Side-chain substitutions in a minibinder against a Paracoccus lysozyme inhibitor

The target is a lysozyme inhibitor from Paracoccus, and the sequence used here may be a single domain of it.

Target sequence: MMRLACLILACAALAGPGQAQTTLTLPLGGATLAEVTYLCDRGALIEVDYLNAGDNRLALLPIEGEQRIFVNVLAASGARYVSGEYEWWSKGRSATLTNAMDPAASQSCIQTD

The binder is a 73-residue minibinder that faces the target with two helices.

Starting sequence: WPEGYLSAEEIAFRLAVAGLERARAALRKVREYAERREREGGLTRRERRNVRENEQELERRIAVVVALIHLLA

In silico complex, binder last:
Amino acid sequence: MMRLACLILACAALAGPGQAQTTLTLPLGGATLAEVTYLCDRGALIEVDYLNAGDNRLALLPIEGEQRIFVNVLAASGARYVSGEYEWWSKGRSATLTNAMDPAASQSCIQTD
Amino acid sequence: WPEGYLSAEEIAFRLAVAGLERARAALRKVREYAERREREGGLTRRERRNVRENEQELERRIAVVVALIHLLA
């Protein structure tokens, strides 16, 4: 057995095997996934997964510790994604996270890599 | 058969190296932020907590990925 398999199994065991997860499988052709890390206001890091499959464009990022799916919408510049009261708007290496219900909680972010 | 094919081990190695570089880049940015804020008058409690948590998590990821690279090499 490879040492990697042992390390991975040990990490997985510490993650708590009792958590329920729901999986969605979509048969989307030509999909790409890009992982981008941002440093945001007050030293917060936000890790975003961008999924692109033709006209299907999603951004996956944490809101209050839970992954949330944002869907691309029309924008004059950059790429704008929405999920309920939240908006993630990326342009170049910059992005903003805003909450229409709490404008004071908005965050300005810049890509780390 | 084309020479462009990559084995599963080579794919895993390339992914591990890319993950290591992303984690190192993020750690550098977190440290640069902290250093700048210290020069500007110091970190607030919230900023200090965020920086500490980010450094701990990134250092943990780097250690795991380095171990993976050694196993694949």
């Amino acid at each position: 057995m490879m040492r990697l398999a042992c390390l991975i199994l040990a990490c997985a065991a510490l993650a708590g095997p009792g958590q329920a997860q729901t999986t969605l499988t979509l048969p989307l052709g030509g999909a790409t996934l890009a992982e981008v890390t941002y440093l945001c206001d007050r030293g917060a890091l936000i890790e975003v997964d961008y999924l692109n499959a033709g006209d299907n464009r999603l951004a996956l990022l944490p809101i209050e510790g839970e992954q949330r799916i944002f869907v691309n919408v029309l924008a004059a510049s950059g790429a704008r994604y929405v999920s309920g009261e939240y908006e993630w708007w990326s342009k170049g290496r910059s992005a903003t996270l805003t909450n229409a219900m709490d404008p004071a909680a908005s965050q300005s972010c810049i890509q780390t890599d | 058969w084309p020479e462009g094919y990559l084995s599963a081990e080579e794919i895993a190695f390339r992914l591990a190296v890319a993950g290591l570089e992303r984690a190192r880049a993020a750690l550098r940015k977190v440290r640069e932020y902290a250093e700048r804020r210290e020069r500007e008058g110091g970190l607030t409690r919230r900023e200090r907590r965020n920086v500490r948590e980010n450094e701990q998590e990134l250092e943990r990821r780097i250690a795991v990925v380095v171990a993976l690279i050694h196993l694949l090499a």

The site on the target takes in the strand residues Glu35, Thr37, Leu39, Gly43, Ala44, Leu45 and Glu47, together with the loop residues Arg42, Thr112 and Asp113. All structures and changes in binding described here come from computation, and none has been measured. Each variant makes one substitution in the incumbent, meaning the best binder design so far, and is compared with it.

Is the arginine 61 to leucine variant worth pursuing for binding?

Result: No, it is predicted to bind far worse. In the starting design, Arg61 on the binder's second helix forms a salt bridge with the target's Glu47. Leucine is shorter and uncharged, so it cannot make that pairing, and the variant has no reliable placement on the target. The starting design remains the incumbent.

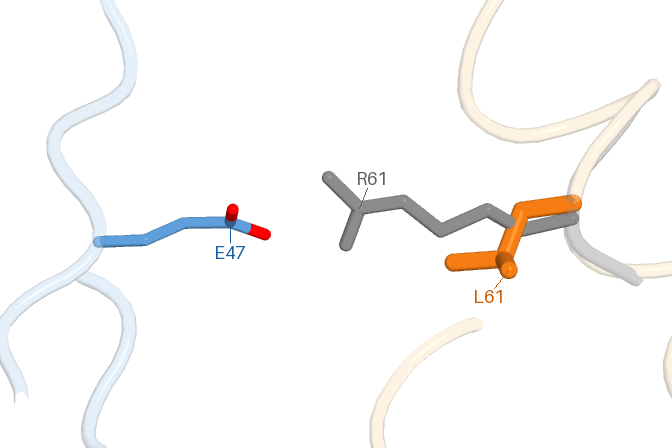
Arginine 61 to leucine, overlaid on the earlier pose, with the old side chain in gray, the new one in orange and the target's Glu47 in blue. Only one of the repeated predictions is pictured each time, with dashes for its possible hydrogen bonds; the description keeps to bonds found in a majority of the models.

Does changing asparagine 54 to valine raise, lower or preserve binding to the target?

Result: It lowers predicted binding sharply. Asn54, on the binder's second helix, hydrogen bonds to the backbone of the target's Gly43 and rests against its Leu45. Valine might suit a leucine neighbor, but its side chain cannot form a hydrogen bond, which may be why no convincing complex emerges.

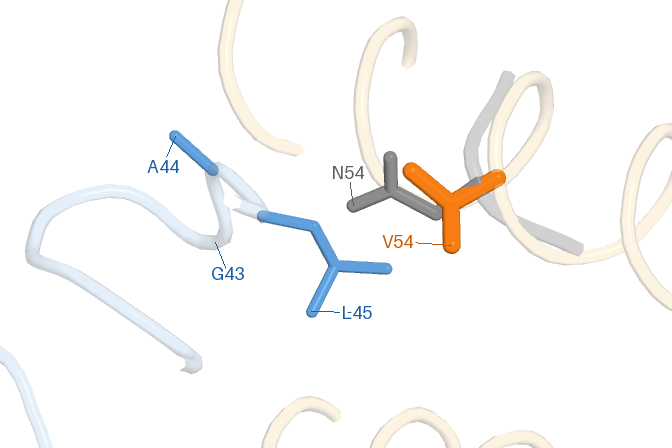
Asparagine 54 to valine, overlaid on the earlier pose beside the target's Gly43, Ala44 and Leu45.

Consider the valine 51 to glutamine variant: does binding to the target drop?

Result: No, predicted binding holds about steady. Val51 on the binder's second helix only grazes the target's Gly43, and glutamine finds no lasting partner. The position seems to contribute little with either residue, and valine stays.

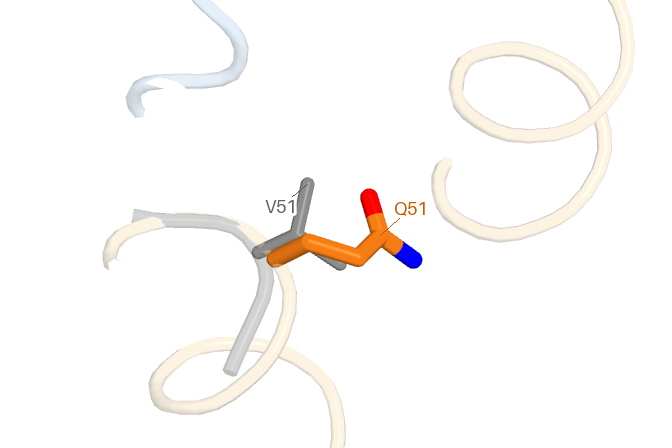
Valine 51 to glutamine, with no target residue near enough to be drawn.

Is arginine 46 to glutamine a substitution worth pursuing?

Result: Yes, the variant is predicted to bind better. Arg46 on the binder's second helix lies against the target's Arg42, putting two positive charges close together. Neutral glutamine only brushes Arg42 and probably relieves the repulsion. Elsewhere, the binder's Arg22 now packs against the target's Glu35, already its salt bridge partner. This variant becomes the incumbent.

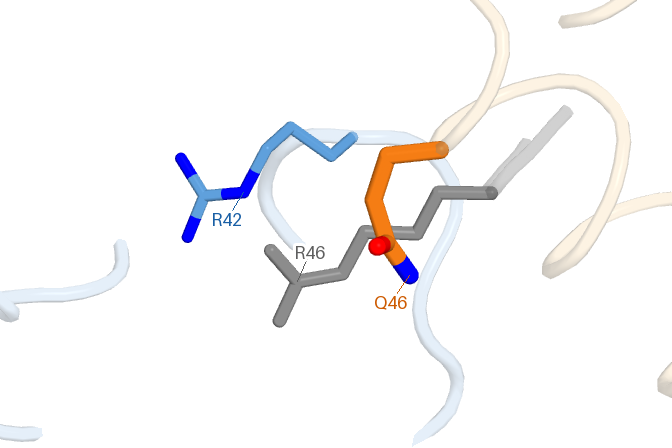
Arginine 46 to glutamine, next to the target's Arg42.

Does valine 30 to isoleucine strengthen, weaken or preserve binding?

Result: It roughly preserves computed binding. Val30 on the binder's first helix sits against the target's Leu45, and isoleucine makes the same hydrophobic contact. The extra carbon apparently fits without adding anything useful, so the incumbent keeps valine.

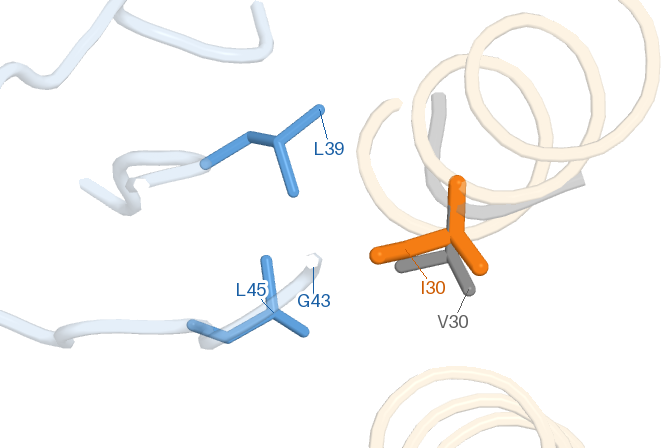
Valine 30 to isoleucine, with the target's Leu39, Gly43 and Leu45.

Take the tyrosine 33 to asparagine variant: does binding fall?

Result: Yes, predicted binding falls steeply. From the binder's first helix, Tyr33 lies across the target's Leu39, Arg42 and Gly43 and hydrogen bonds to the Gly43 backbone. With asparagine, the binder cannot be placed with any certainty. Asparagine can form hydrogen bonds too, but it likely lacks both the reach and the broad packing surface of the aromatic ring.

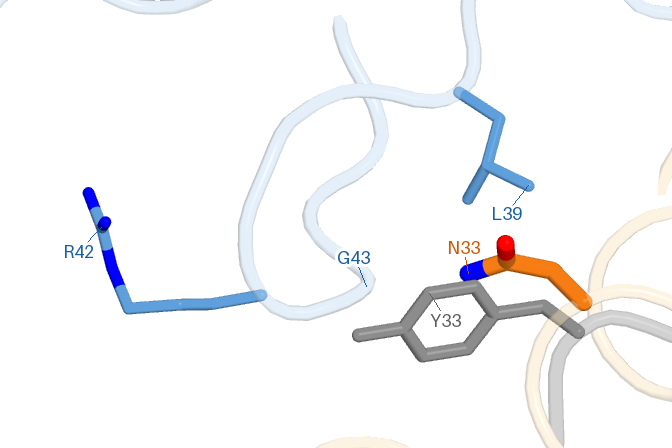
Tyrosine 33 to asparagine, overlaid on the earlier pose by the target's Leu39, Arg42 and Gly43.

Does the arginine 61 to tryptophan variant merit pursuing for binding?

Result: No, it is expected to bind far worse. The salt bridge to the target's Glu47 is no longer possible, and no dependable bound arrangement appears. Since large tryptophan fares poorly just as leucine does, bulk seems to be no replacement for arginine's charge.

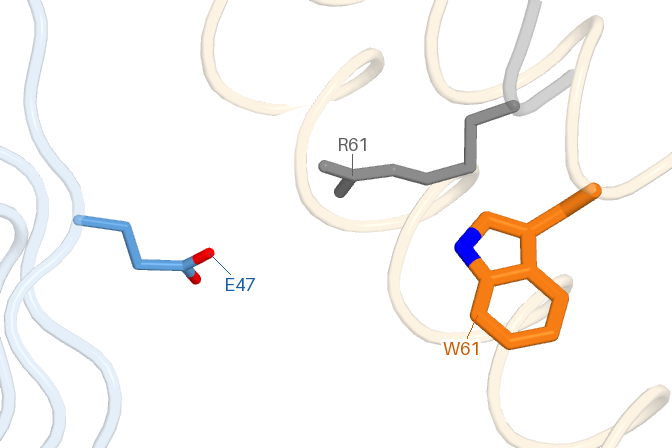
Arginine 61 to tryptophan, shown with the target's Glu47.

Does leucine 71 to methionine raise binding, lower it or leave it as it is?

Result: It leaves predicted binding about as it is. In the incumbent, Leu71 near the end of the second helix touches the target's Cys6 and makes a backbone hydrogen bond to its Arg3. Methionine keeps no consistent contact, which suggests that these interactions outside the main site count for little. Leucine is retained.

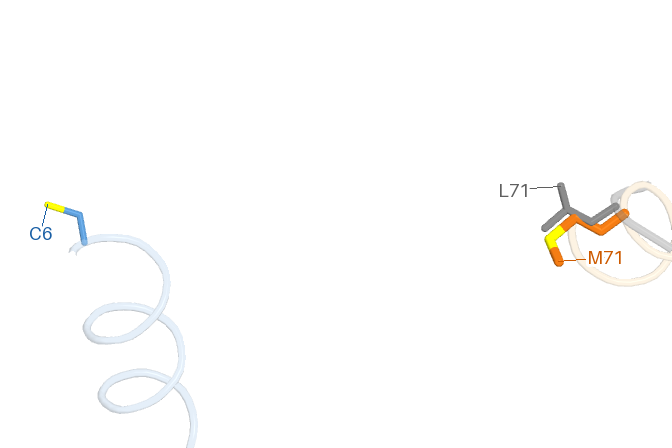
Leucine 71 to methionine, near the target's Cys6.

Consider asparagine 54 to glutamate: does binding to the target drop?

Result: Yes, computed binding drops a long way. The incumbent's contacts with the target's Gly43 and Leu45 give way to an uncertain placement. Glutamate is polar, but when charged it cannot donate a hydrogen bond as asparagine's amide can. Its extra length and negative charge may also fit badly against the target's backbone.

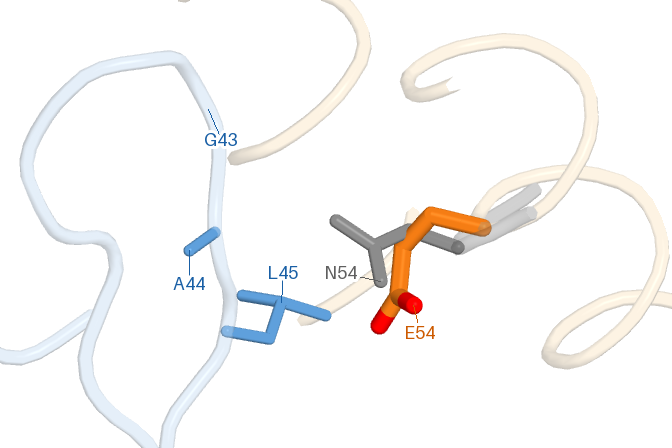
Asparagine 54 to glutamate, overlaid on the earlier pose with the target's Gly43, Ala44 and Leu45.

Is the arginine 22 to glutamate variant worth taking further?

Result: No, its predicted binding is far weaker. Arg22 on the binder's first helix both leans on the target's Glu35 and forms a salt bridge with it. Glutamate would set one negative charge against another, a likely reason that the variant settles into no credible pose.

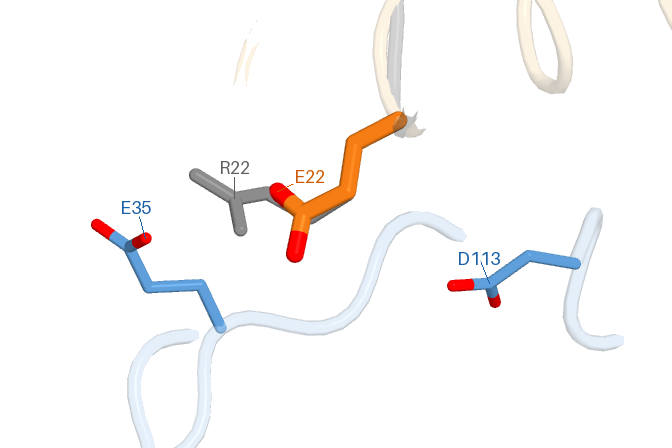
Arginine 22 to glutamate, overlaid on the earlier pose near the target's Glu35 and Asp113.

Does arginine 22 to isoleucine increase, reduce or maintain binding?

Result: It greatly reduces modelled binding. Isoleucine cannot pair with the target's Glu35, and again the binder's position is unresolved. This substitution brings no repelling charge, so losing arginine's salt bridge and packing appears to be damaging in itself.

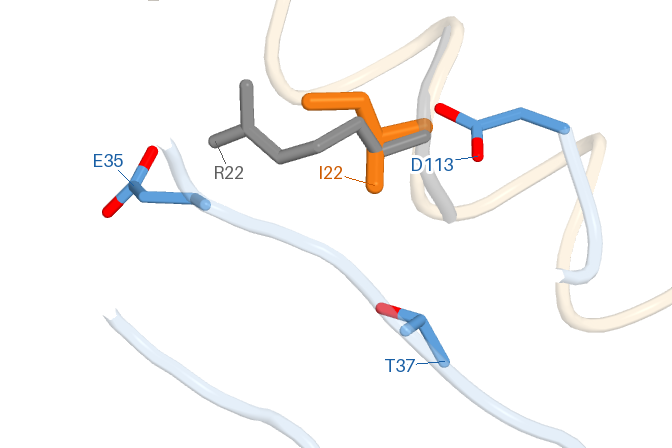
Arginine 22 to isoleucine, overlaid on the earlier pose with the target's Glu35, Thr37 and Asp113.

Take the valine 65 to leucine variant: does binding drop?

Result: No, predicted binding climbs. Neither residue at this position on the binder's second helix keeps in contact with the target, although the binder's pose shifts. The contacts do not explain the gain. Leucine generally suits a helix better than valine does, so an indirect effect is possible. The variant, carrying Gln46 and Leu65, becomes the incumbent.

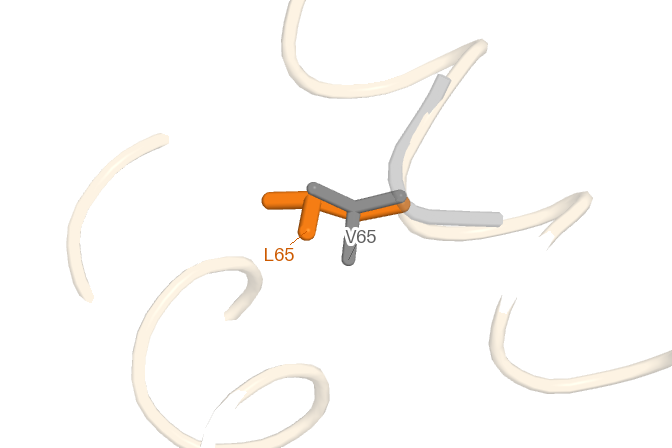
Valine 65 to leucine, with no target residue close enough to show.

On this incumbent, is valine 30 to isoleucine worth pursuing?

Result: Not for binding, which is predicted to be about unchanged. The binder's Val30 touches the target's Leu45, while isoleucine now reaches its Leu39 as well. An added contact need not bring an advantage, and valine again stays.

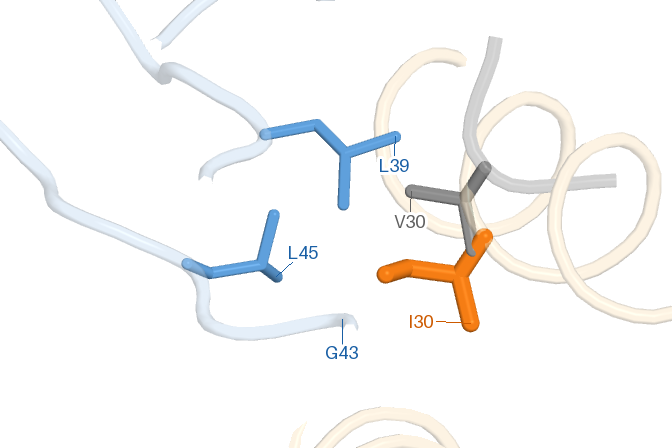
Valine 30 to isoleucine, beside the target's Leu39, Gly43 and Leu45.

Does lysine 29 to alanine raise, lower or preserve binding to the target?

Result: It raises predicted binding. In the incumbent, Lys29 on the first helix rests on the target's Thr112 but also comes near its positively charged Arg93. Alanine keeps the Thr112 contact without the charge, which plausibly removes a repulsion. The gain comes even though the binder's Asn50 stops packing against the target's Gly43. Ala29 joins Gln46 and Leu65 in the new incumbent.

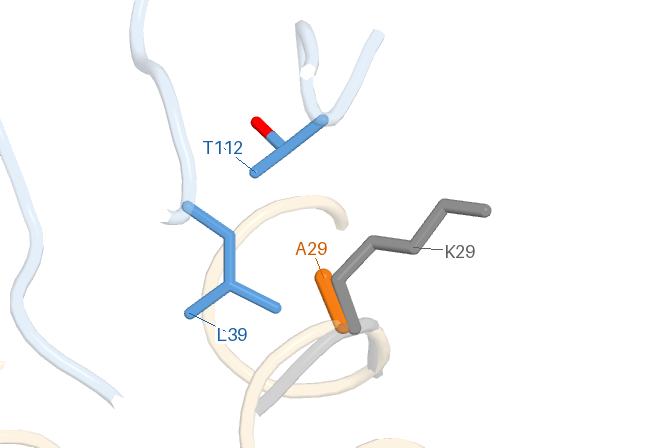
Lysine 29 to alanine, with the target's Leu39 and Thr112.

Consider the arginine 61 to histidine variant: does binding weaken?

Result: Yes, it is predicted to weaken severely. Where the binder's Arg61 pairs with the target's Glu47, histidine has no stable contact at all. It is shorter and mostly uncharged at neutral pH. Together with leucine and tryptophan, it points to a need for a long, positively charged side chain here.

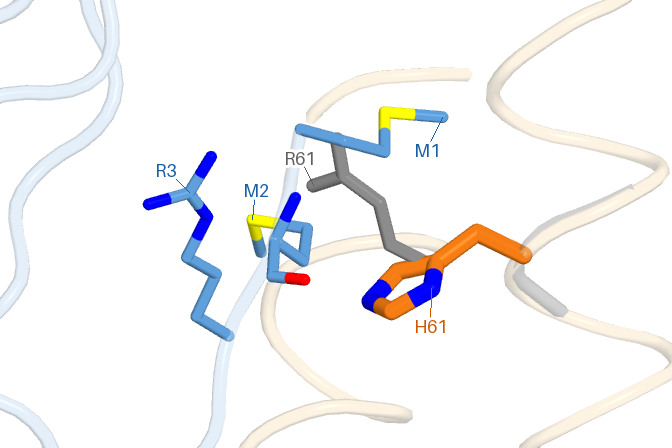
Arginine 61 to histidine, with the old binder overlaid on the new pose and the target's Met1, Met2 and Arg3 drawn.

Is the alanine 26 to isoleucine variant one to pursue for binding?

Result: No, its computed binding is far worse. Ala26 on the binder's first helix lightly touches the target's Thr37, Leu45 and Thr112. Isoleucine packs against Thr37 and Leu45, which looks favorable, so the contacts alone do not account for the loss. A bulky, branched side chain may crowd a spot where the helix needs to lie close.

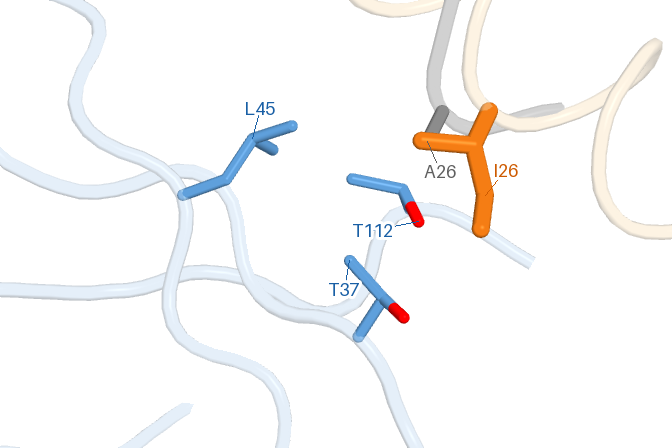
Alanine 26 to isoleucine, among the target's Thr37, Leu45 and Thr112.

Does asparagine 50 to leucine strengthen binding, weaken it or keep it level?

Result: It weakens predicted binding by a wide margin. Asn50 on the binder's second helix hydrogen bonds to the backbone of the target's Arg42. Leucine gives up that bond and lies against the target's Gly43 and Ala44 instead. The new packing apparently cannot make up for a directional polar contact.

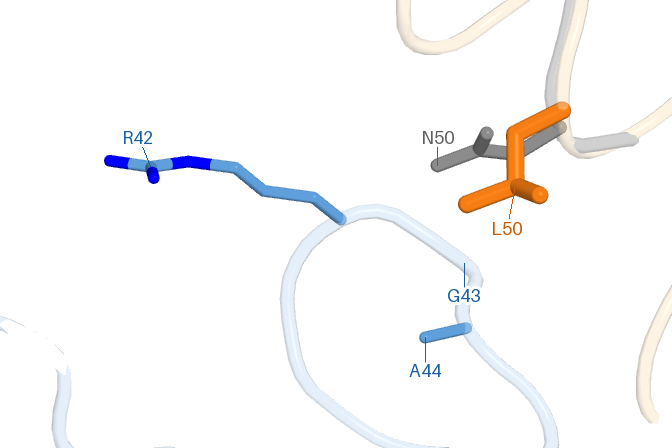
Asparagine 50 to leucine, with the old binder overlaid on the new pose by the target's Arg42, Gly43 and Ala44.

Take glutamate 47 to lysine in the binder: does binding to the target fall?

Result: Yes, modelled binding falls heavily. The binder's Glu47, on the second helix, lies against the target's Arg42. Although that contact is one of packing, the opposite charges are compatible. Lysine would bring a positive charge beside the arginine, which may explain why no trustworthy pose is found.

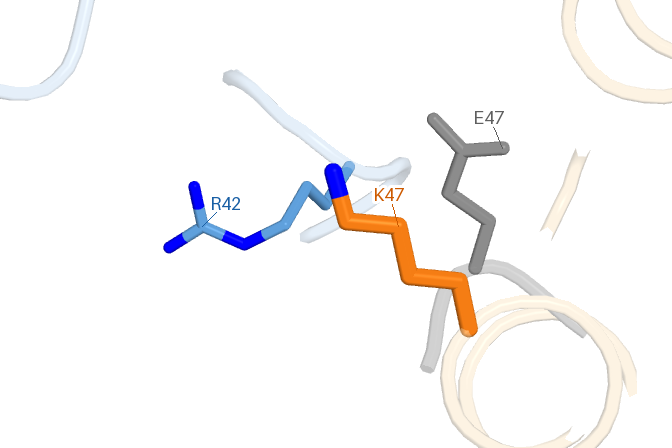
The binder's glutamate 47 to lysine, overlaid on the earlier pose next to the target's Arg42.

Is the asparagine 54 to arginine variant worth pursuing for binding?

Result: No, it is predicted to bind far worse. The binder's Asn54 bonds to the target's Gly43 backbone and touches its Leu45, whereas the arginine variant has no well-defined placement. Arginine can donate hydrogen bonds but is probably too long for this spot. With valine and glutamate also faring badly, the position seems to call for a short, neutral amide.

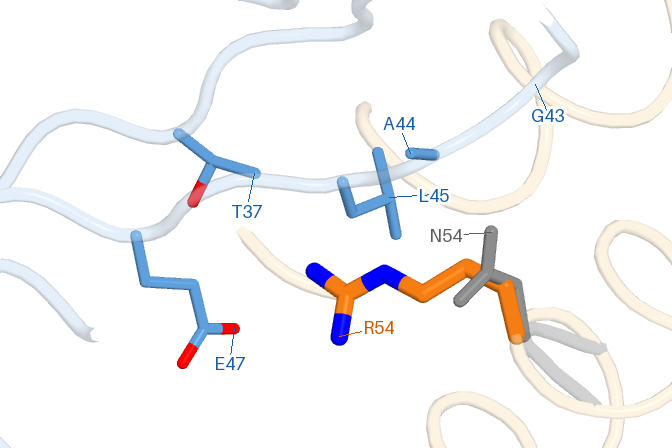
Asparagine 54 to arginine, overlaid on the earlier pose with the target's Thr37, Gly43, Ala44, Leu45 and Glu47.

The best design overall carries arginine 46 to glutamine, valine 65 to leucine and lysine 29 to alanine. It is predicted to bind far better than the starting design, and its interface is modelled with confidence.

Final sequence: WPEGYLSAEEIAFRLAVAGLERARAALRAVREYAERREREGGLTRQERRNVRENEQELERRIAVLVALIHLLA

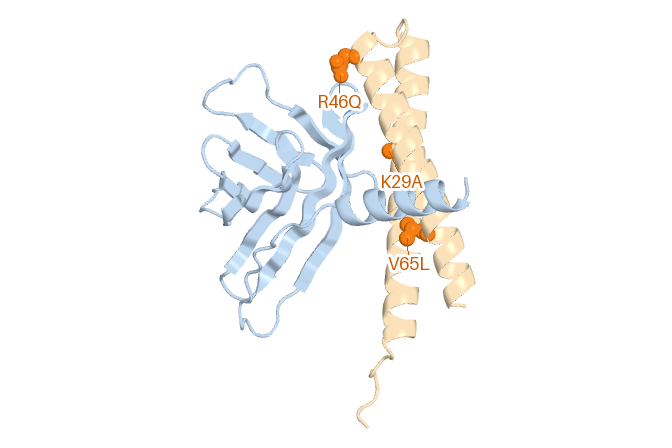
The whole final complex, with the target in pale blue, the binder in pale orange and the side chains that differ from the start as orange spheres.

What does this target want from a binder? The predictions favor arginines at binder positions 22 and 61, paired with the target's Glu35 and Glu47. They also favor hydrogen bonds to the target's backbone at Arg42 and Gly43, supplied by the binder's short Asn50 and Asn54 and by Tyr33, whose ring also covers the target's Leu39. Every replacement tried at these positions carries a large predicted cost.

Around these anchors, the predictions favor a small residue at binder position 26, valine or isoleucine at 30 against the target's Leu45, and glutamate over lysine at 47. Neutral side chains do better than positive ones at 29 and 46, and leucine does better than valine at 65 for reasons the contacts leave open. Positions 51 and 71 tolerate the substitutions tried. The predictions argue against placing positive charge near the target's Arg42 or Arg93, adding bulk at binder position 26, and trading a salt bridge or backbone hydrogen bond for hydrophobic surface.